# Design review: a nanobody against a bacterial thiol-disulfide oxidoreductase

Target, a bacterial thiol-disulfide oxidoreductase: MSLPDKPLLVYDGDCGFCRVWIARWRRTTGDRVEYAPYQEAAARFPEMPIERFRGAVQLVEPDGRWSAGAEAVFRSLAHAPGRGWGLWLYLRLPGFAPVSEWCYRRVARHRSALERITRWIGW

Starting nanobody, numbered sequentially along the chain: QVQLVESGGGLVQAGGSLRLSCAASGRSISDYNIGWFRQAPGKEREIVGAINPGFGLIYYADSVRGRVTISRDYAQNTVYLQMNSLKPEDTAVYYCAAEEASPTSFSLGEEGYDYWGQGTQVTVSS

Structure prediction before any mutation:
């Protein structure tokens, strides 16, 4: 496995809900974070079972940190100016991490319904 | 805080098997991501594999995939590295290392790990 030159967030490209959120995050982080669907990027990481990419977003950072789920989202956003507060809460506030990961899993389980709501409110 | 002692190294012929142990003291291994690293003569230290206490976060380097297994024994506070089908290129000093666990992340690089054992030599003869 070769580490990326900049943070790489790998997501499920066949998931409509995921693509909506990836587009928003990409606008926030700009060129600071690379985004790729696992359908294209998984060959770079043969050590990881494909099922992990289907279950949650994965972030691989140049320093070797691999993270998933809510942690991956907060870590990717932290690369944008002024967007580190979520990661700070995730790492420092007792209880924030387990609640965030629980919420992430609920969102992932119900993403079809949340995709409809997201489009309805203009996200 | 956590102290790690590797054991189980030795001389083994190519094709053989060896199980390394990483005994922890001071704190429970449930609080840590545990990584196994190795350093061959003249080479940089490289990750062999890593395990997170959370579900589904076990990593194996491509060079050893299919030949090694990492497991934990919480009652003995020990992490194991089972190596099968050993090759001469597996000859190295093997280290276990620990970093504070988080729910969904681990480091692939040695600089992410704060606590290290002393190492155990594994020599694979042809």
């Amino acid at each position: 496995m070769s580490l990326p030159d900049k943070p790489l967030l790998v997501y499920d490209g066949d998931c409509g809900f995921c693509r909506v959120w990836i587009a928003r995050w990409r606008r926030t982080t700009g060129d600071r974070v690379e985004y790729a669907p696992y359908q294209e990027a998984a060959a770079r990481f043969p050590e990881m079972p494909i099922e992990r990419f289907r279950g949650a977003v994965q972030l691989v950072e140049p320093d070797g940190r691999w993270s998933a789920g809510a942690e991956a989202v907060f870590r990717s956003l932290a690369h944008a100016p002024g967007r580190g507060w979520g990661l700070w809460l995730y790492l420092r506030l007792p209880g924030f991490a387990p609640v965030s990961e629980w919420c992430y899993r609920r969102v992932a389980r119900h993403r079809s319904a949340l995709e409809r709501i997201t489009r309805w409110i203009g996200w | 805080q956590v102290q790690l002692v590797e054991s189980g190294g030795g001389l083994v012929q190519a094709g053989g098997s060896l199980r390394l142990s990483c005994a922890a003291s001071g704190r429970s291994i449930s609080d840590y991501n545990i990584g196994w690293f190795r350093q061959a003569p003249g080479k940089e230290r490289e990750i062999v594999g890593a395990i997170n206490p959370g579900f589904g976060l076990i990593y194996y380097a491509d060079s050893v995939r299919g030949r090694v297994t990492i497991s934990r024994d919480y009652a003995q506070n020990t992490v194991y590295l089972q190596m099968n089908s050993l090759k001469p290129e597996d000859t190295a000093v093997y280290y276990c290392a620990a970093e504070e666990a988080s729910p969904t992340s681990f480091s692939l690089g040695e600089e992410g790990y704060d606590y290290w054992g002393q190492g155990t030599q594994v020599t694979v003869s042809s």

All structures and outcomes here are computed predictions, with no experimental confirmation.

## CDR2 and the CDR3 loop

The first mutant is L57Y/G109A. In the starting design, the initial reference, Leu57 of CDR2 only grazes target Arg52, and Gly109 of CDR3 grazes target Gly64. L57Y/G109A versus the reference: predicted to be much stronger, and both changes are kept.

Tyr57 lies against target Met48 and Arg52, while Ala109 just brushes target Asp63 and Gly64. Binder Thr104 loses a backbone hydrogen bond with target Ala68. An aromatic ring suits methionine and arginine side chains and may explain the gain, though neither change is tested alone.

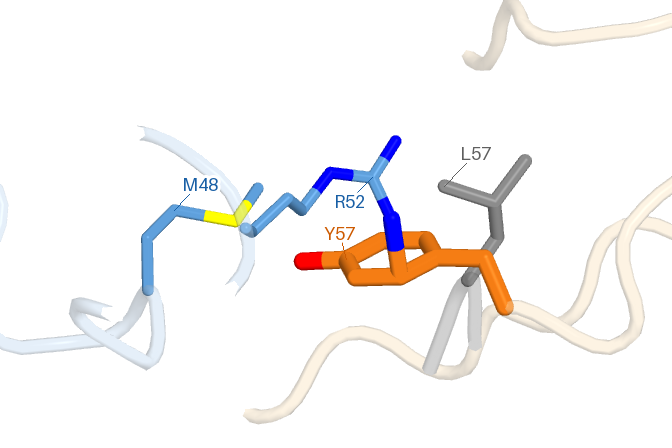
L57Y beside target Met48 and Arg52, with the old side chain gray, the new one orange and target residues blue. Throughout, dashed lines are the polar contacts of just the one model drawn; the description keeps to bonds found in a majority of the models.

E99N replaces a CDR3 glutamate that forms a salt bridge with target Arg65. The change is predicted to be highly detrimental to binding and is dropped. Asn99 finds no lasting contact, and binder Tyr57 comes away from target Met48. A neutral amide probably cannot replace the charge pairing.

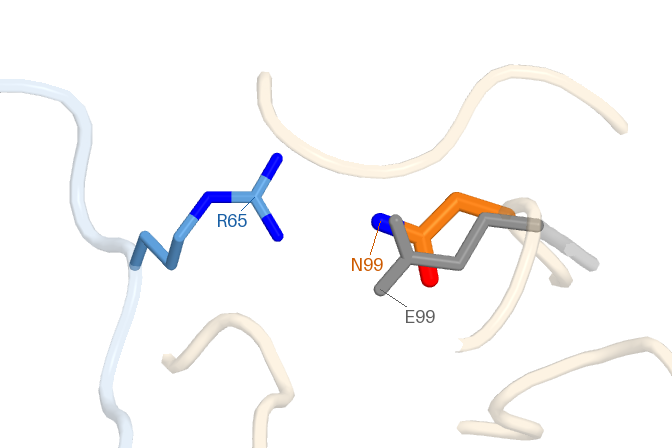
E99N with target Arg65.

Y57A/S105T alters the tyrosine resting on target Met48 and Arg52, along with Ser105, which hydrogen-bonds to target Arg65 and Glu71 and sits against Ser67. This mutant is modelled as binding far more loosely, so the reference stands. No reliable binding pose emerges. Losing the ring, crowding position 105 with a methyl group, or both could be responsible.

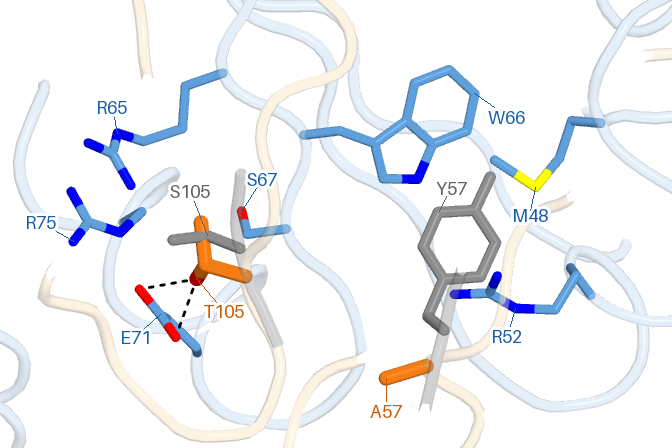
Y57A/S105T with target residues including Met48, Arg52, Arg65, Ser67 and Glu71.

P103K replaces a CDR3 proline nestled against target Tyr90 and Ala97. Were the binder to take it on, the expected result would be weaker binding, so proline stays. Lys103 only skims target Glu71. The flexible, charged side chain likely gives up both nonpolar contact and proline's restraint on the loop.

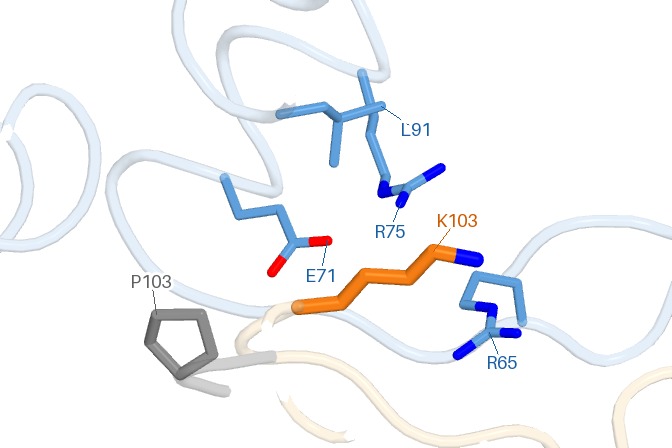
P103K, with the old binder laid onto the new pose, near target Arg65, Glu71, Arg75 and Leu91.

Y57R/T104V changes the ring on target Met48 and Arg52 together with Thr104, which hydrogen-bonds to target Glu71 and the Ala68 backbone and touches Glu101. Against the reference, the prediction is much weaker, and neither change is kept. The complex cannot be placed with confidence. Valine lacks threonine's hydroxyl, and Arg57 could repel target Arg52, but these possible costs cannot be separated.

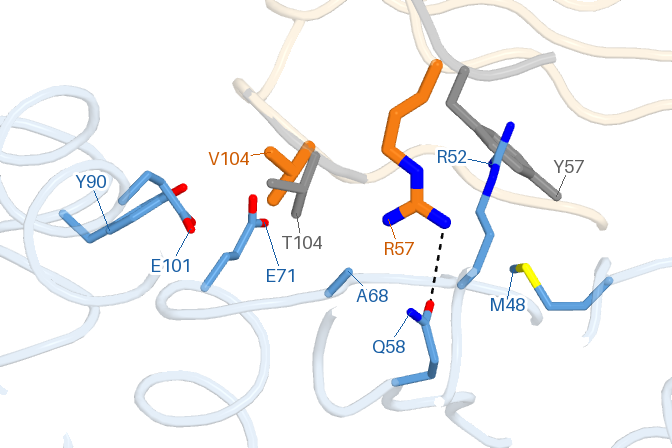
Y57R/T104V with target residues including Met48, Arg52, Ala68, Glu71 and Glu101.

Y57L/S105A returns the tyrosine on target Met48 and Arg52 to leucine and removes the serine hydroxyl that bonds to target Arg65 and Glu71. The pair is predicted to be very harmful to binding and is set aside. Again there is no dependable pose. Because the starting design docks with Leu57, suspicion falls on the missing hydroxyl, although both changes may contribute.

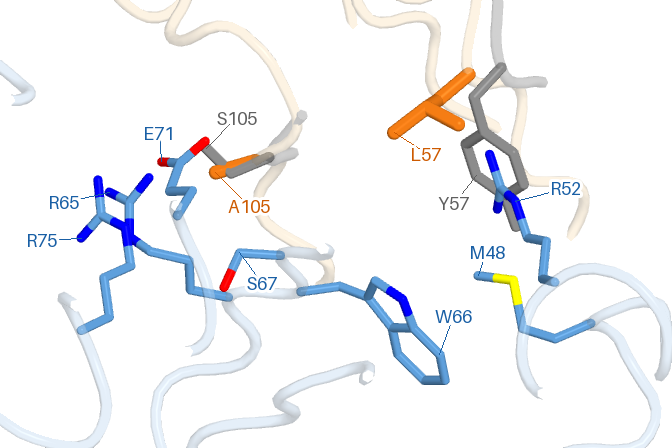
Y57L/S105A with target residues including Met48, Arg52, Arg65 and Glu71.

## Around target Arg65

E99R reverses the charge of the glutamate paired with target Arg65. The sequence containing it is computed to bind more loosely, and Glu99 stays.

Arg99 has no stable partner, and the nanobody shifts. Binder Phe55 meets target Trp66, Tyr57 trades target Arg52 for Glu47, and Thr104 regains its backbone bond with target Ala68, while framework contacts with target Pro46 and Glu47 are lost. As with asparagine, the missing salt bridge is the likely cost, perhaps partly offset here by the new contacts.

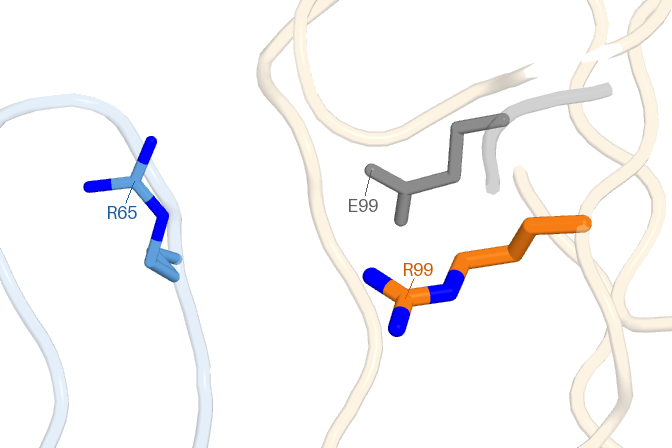
E99R with target Arg65.

G112S adds a small side chain to a CDR3 glycine in glancing contact with target Arg65. Adopting it would leave predicted binding about the same, and the reference keeps glycine. Ser112 touches that arginine just as lightly, suggesting a peripheral position with room for serine.

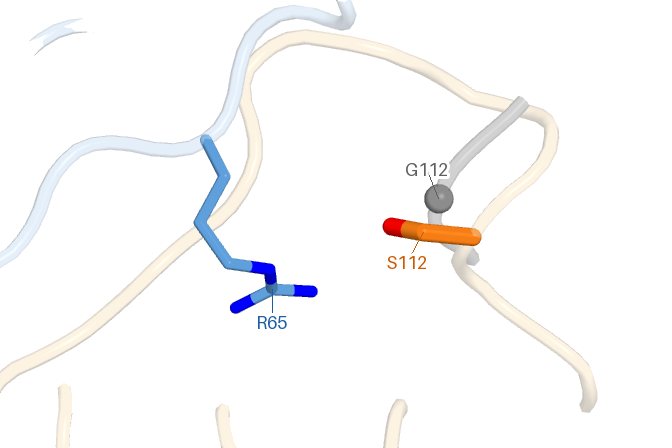
G112S with target Arg65.

E99Q/T104G neutralizes the partner of target Arg65 and strips the side chain from the threonine that contacts target Ala68, Glu71 and Glu101. E99Q/T104G versus the reference: predicted to be far weaker, and not retained. There is no trustworthy pose to inspect. Losing the salt bridge and the hydroxyl together is a plausible cause, with the share of each unknown.

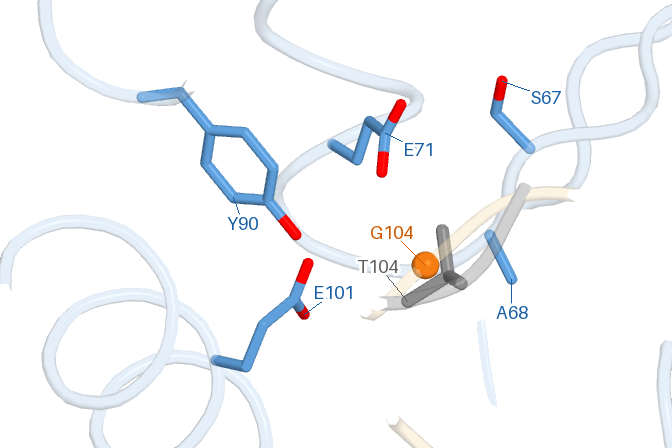
T104G with target Ser67, Ala68, Glu71, Tyr90 and Glu101.

Y57L/S107T replaces the ring against target Met48 and Arg52 and a serine that lightly touches target Asp63, Gly64 and Arg65. Applied to this binder, the pair is predicted to be detrimental, so the reference is unchanged.

Leu57 keeps target Arg52 but misses Met48, and Thr107 settles against target Arg65. Binder Thr104 recovers its backbone bond with target Ala68, while the binder's own Arg65 loses its hydrogen bond to target Pro46. The result fits a preference for tyrosine at 57, though Thr107 may share the blame.

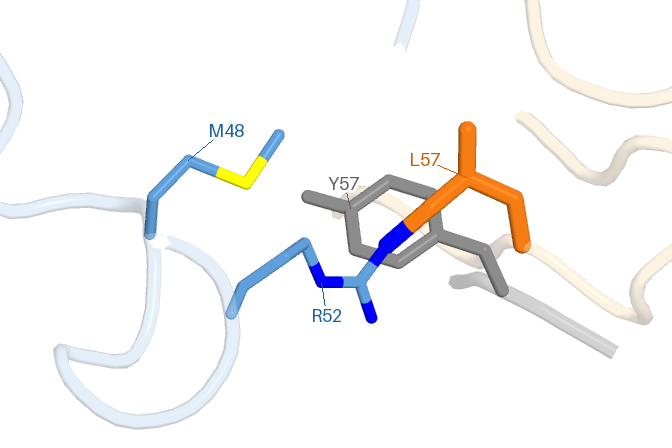
Y57L with target Met48 and Arg52.

## Target Glu47 and Glu71

Y59T shrinks a CDR2 tyrosine that lies against target Glu47. The mutant is modelled as binding more tightly and becomes the reference.

Thr59 hardly reaches that glutamate, but binder Arg65 now forms a salt bridge with it, giving up target Pro46. Binder Asp62 leaves Glu47 to hydrogen-bond with the backbone of target Met1. Thr104 regains its backbone bond with target Ala68, and Tyr57 loses target Arg52. Removing the bulky ring may let the framework find better polar partners.

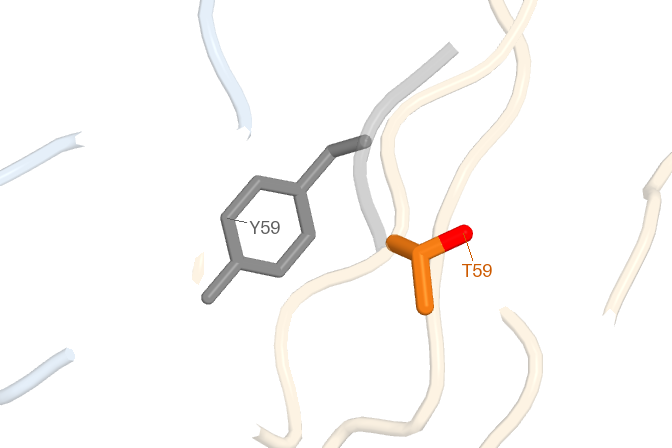
Y59T, with the old binder laid onto the new pose.

S105R puts a long, basic side chain in place of the serine that bonds to target Arg65 and Glu71 beside Ser67. Were the binder to carry it, binding would be expected to weaken, so serine remains.

Arg105 forms a salt bridge with target Glu71 but comes close to the like charge of target Arg75. Binder Glu99 and Phe106 lose their bonds to target Arg65, and Thr104 loses one to target Tyr90. The new ion pair apparently does not repay the disruption around it.

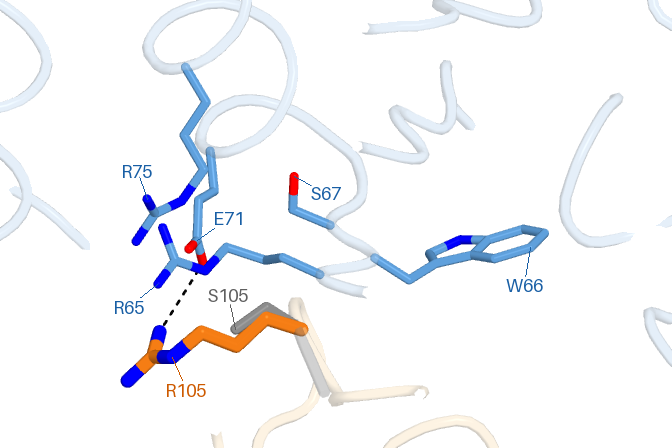
S105R with target Arg65, Trp66, Ser67, Glu71 and Arg75.

## The CDR2 turn

G56D changes a glycine with no persistent target contact. Compared with the reference, G56D is predicted to be stronger, and it is carried forward. Asp56 makes no persistent contact either, so the contacts do not explain the gain.

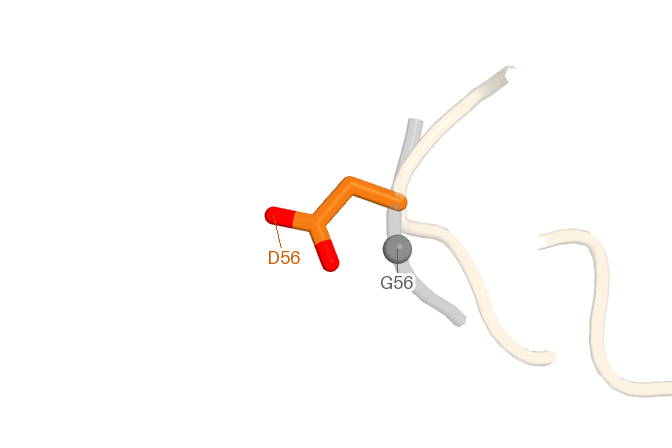
Close-up of G56D.

N52I/G54N alters two more CDR2 residues, neither in steady contact with the target. The pair is predicted to benefit binding and joins the reference.

Asn54 makes a backbone hydrogen bond with target Arg52, while Ile52 has no regular partner. Binder Phe55 moves from target Trp66 to Met48, and binder Tyr60 pairs backbones with target Met1. Tyr57 and Leu108 lose packing against target Pro49 and Gly64, respectively. A reshaped turn could account for the gain, but neither change can be credited alone.

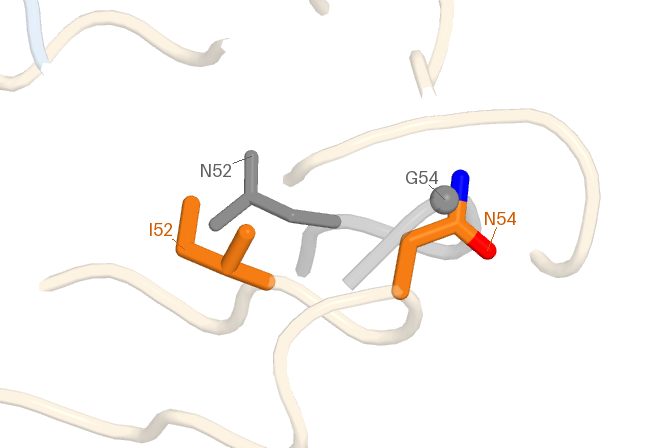
Close-up of N52I/G54N.

F55S removes a ring that rests on target Met48, Arg52 and Ala68. The sequence containing it is computed to bind much more loosely and is rejected. Ser55 holds no contact, and binder Ile47 and Tyr60 both release target Met1, although binder Arg65 and Leu108 pick up packing against target Pro46 and Gly64. The phenyl ring probably anchors CDR2 on a surface that small, polar serine cannot cover.

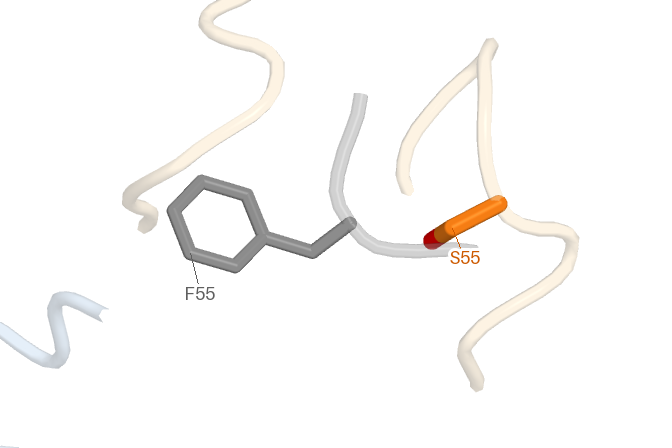
F55S, with the old binder laid onto the new pose.

## The whole interface

The best design carries N52I/G54N/G56D/L57Y/Y59T/G109A. It has a confidently modelled interface and is predicted to bind far more strongly than the start.

Final sequence: QVQLVESGGGLVQAGGSLRLSCAASGRSISDYNIGWFRQAPGKEREIVGAIIPNFDYITYADSVRGRVTISRDYAQNTVYLQMNSLKPEDTAVYYCAAEEASPTSFSLAEEGYDYWGQGTQVTVSS

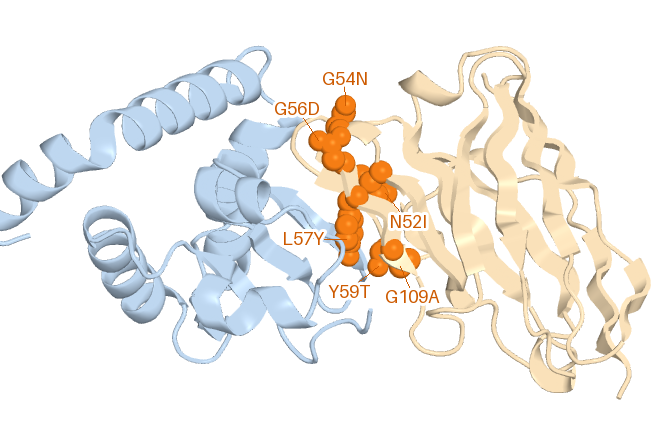
The final complex, with the target pale blue, the binder pale orange and side chains that differ from the start as orange spheres.

The predictions favor a CDR3 that pairs its backbone with the target strand, joining binder Thr104, Phe106 and Leu108 to target Ala68, Trp66 and Gly64. Around it, they favor an acidic side chain at 99 for target Arg65, proline over lysine at 103, and small hydroxyl side chains at 104 and 105 for target Glu71. The case for those hydroxyls rests mostly on contacts and paired changes.

In CDR2, they favor aromatic rings at 55 and 57 against target Met48, and a smaller residue such as threonine at 59, with the framework engaging target Met1 and Glu47. Asp56 and the Ile52 and Asn54 pair are worth keeping, though their roles are less clear. The changes to avoid are neutralizing or reversing the charge at 99, placing long basic side chains at 103 or 105, and removing the ring at 55 or, less certainly, at 57.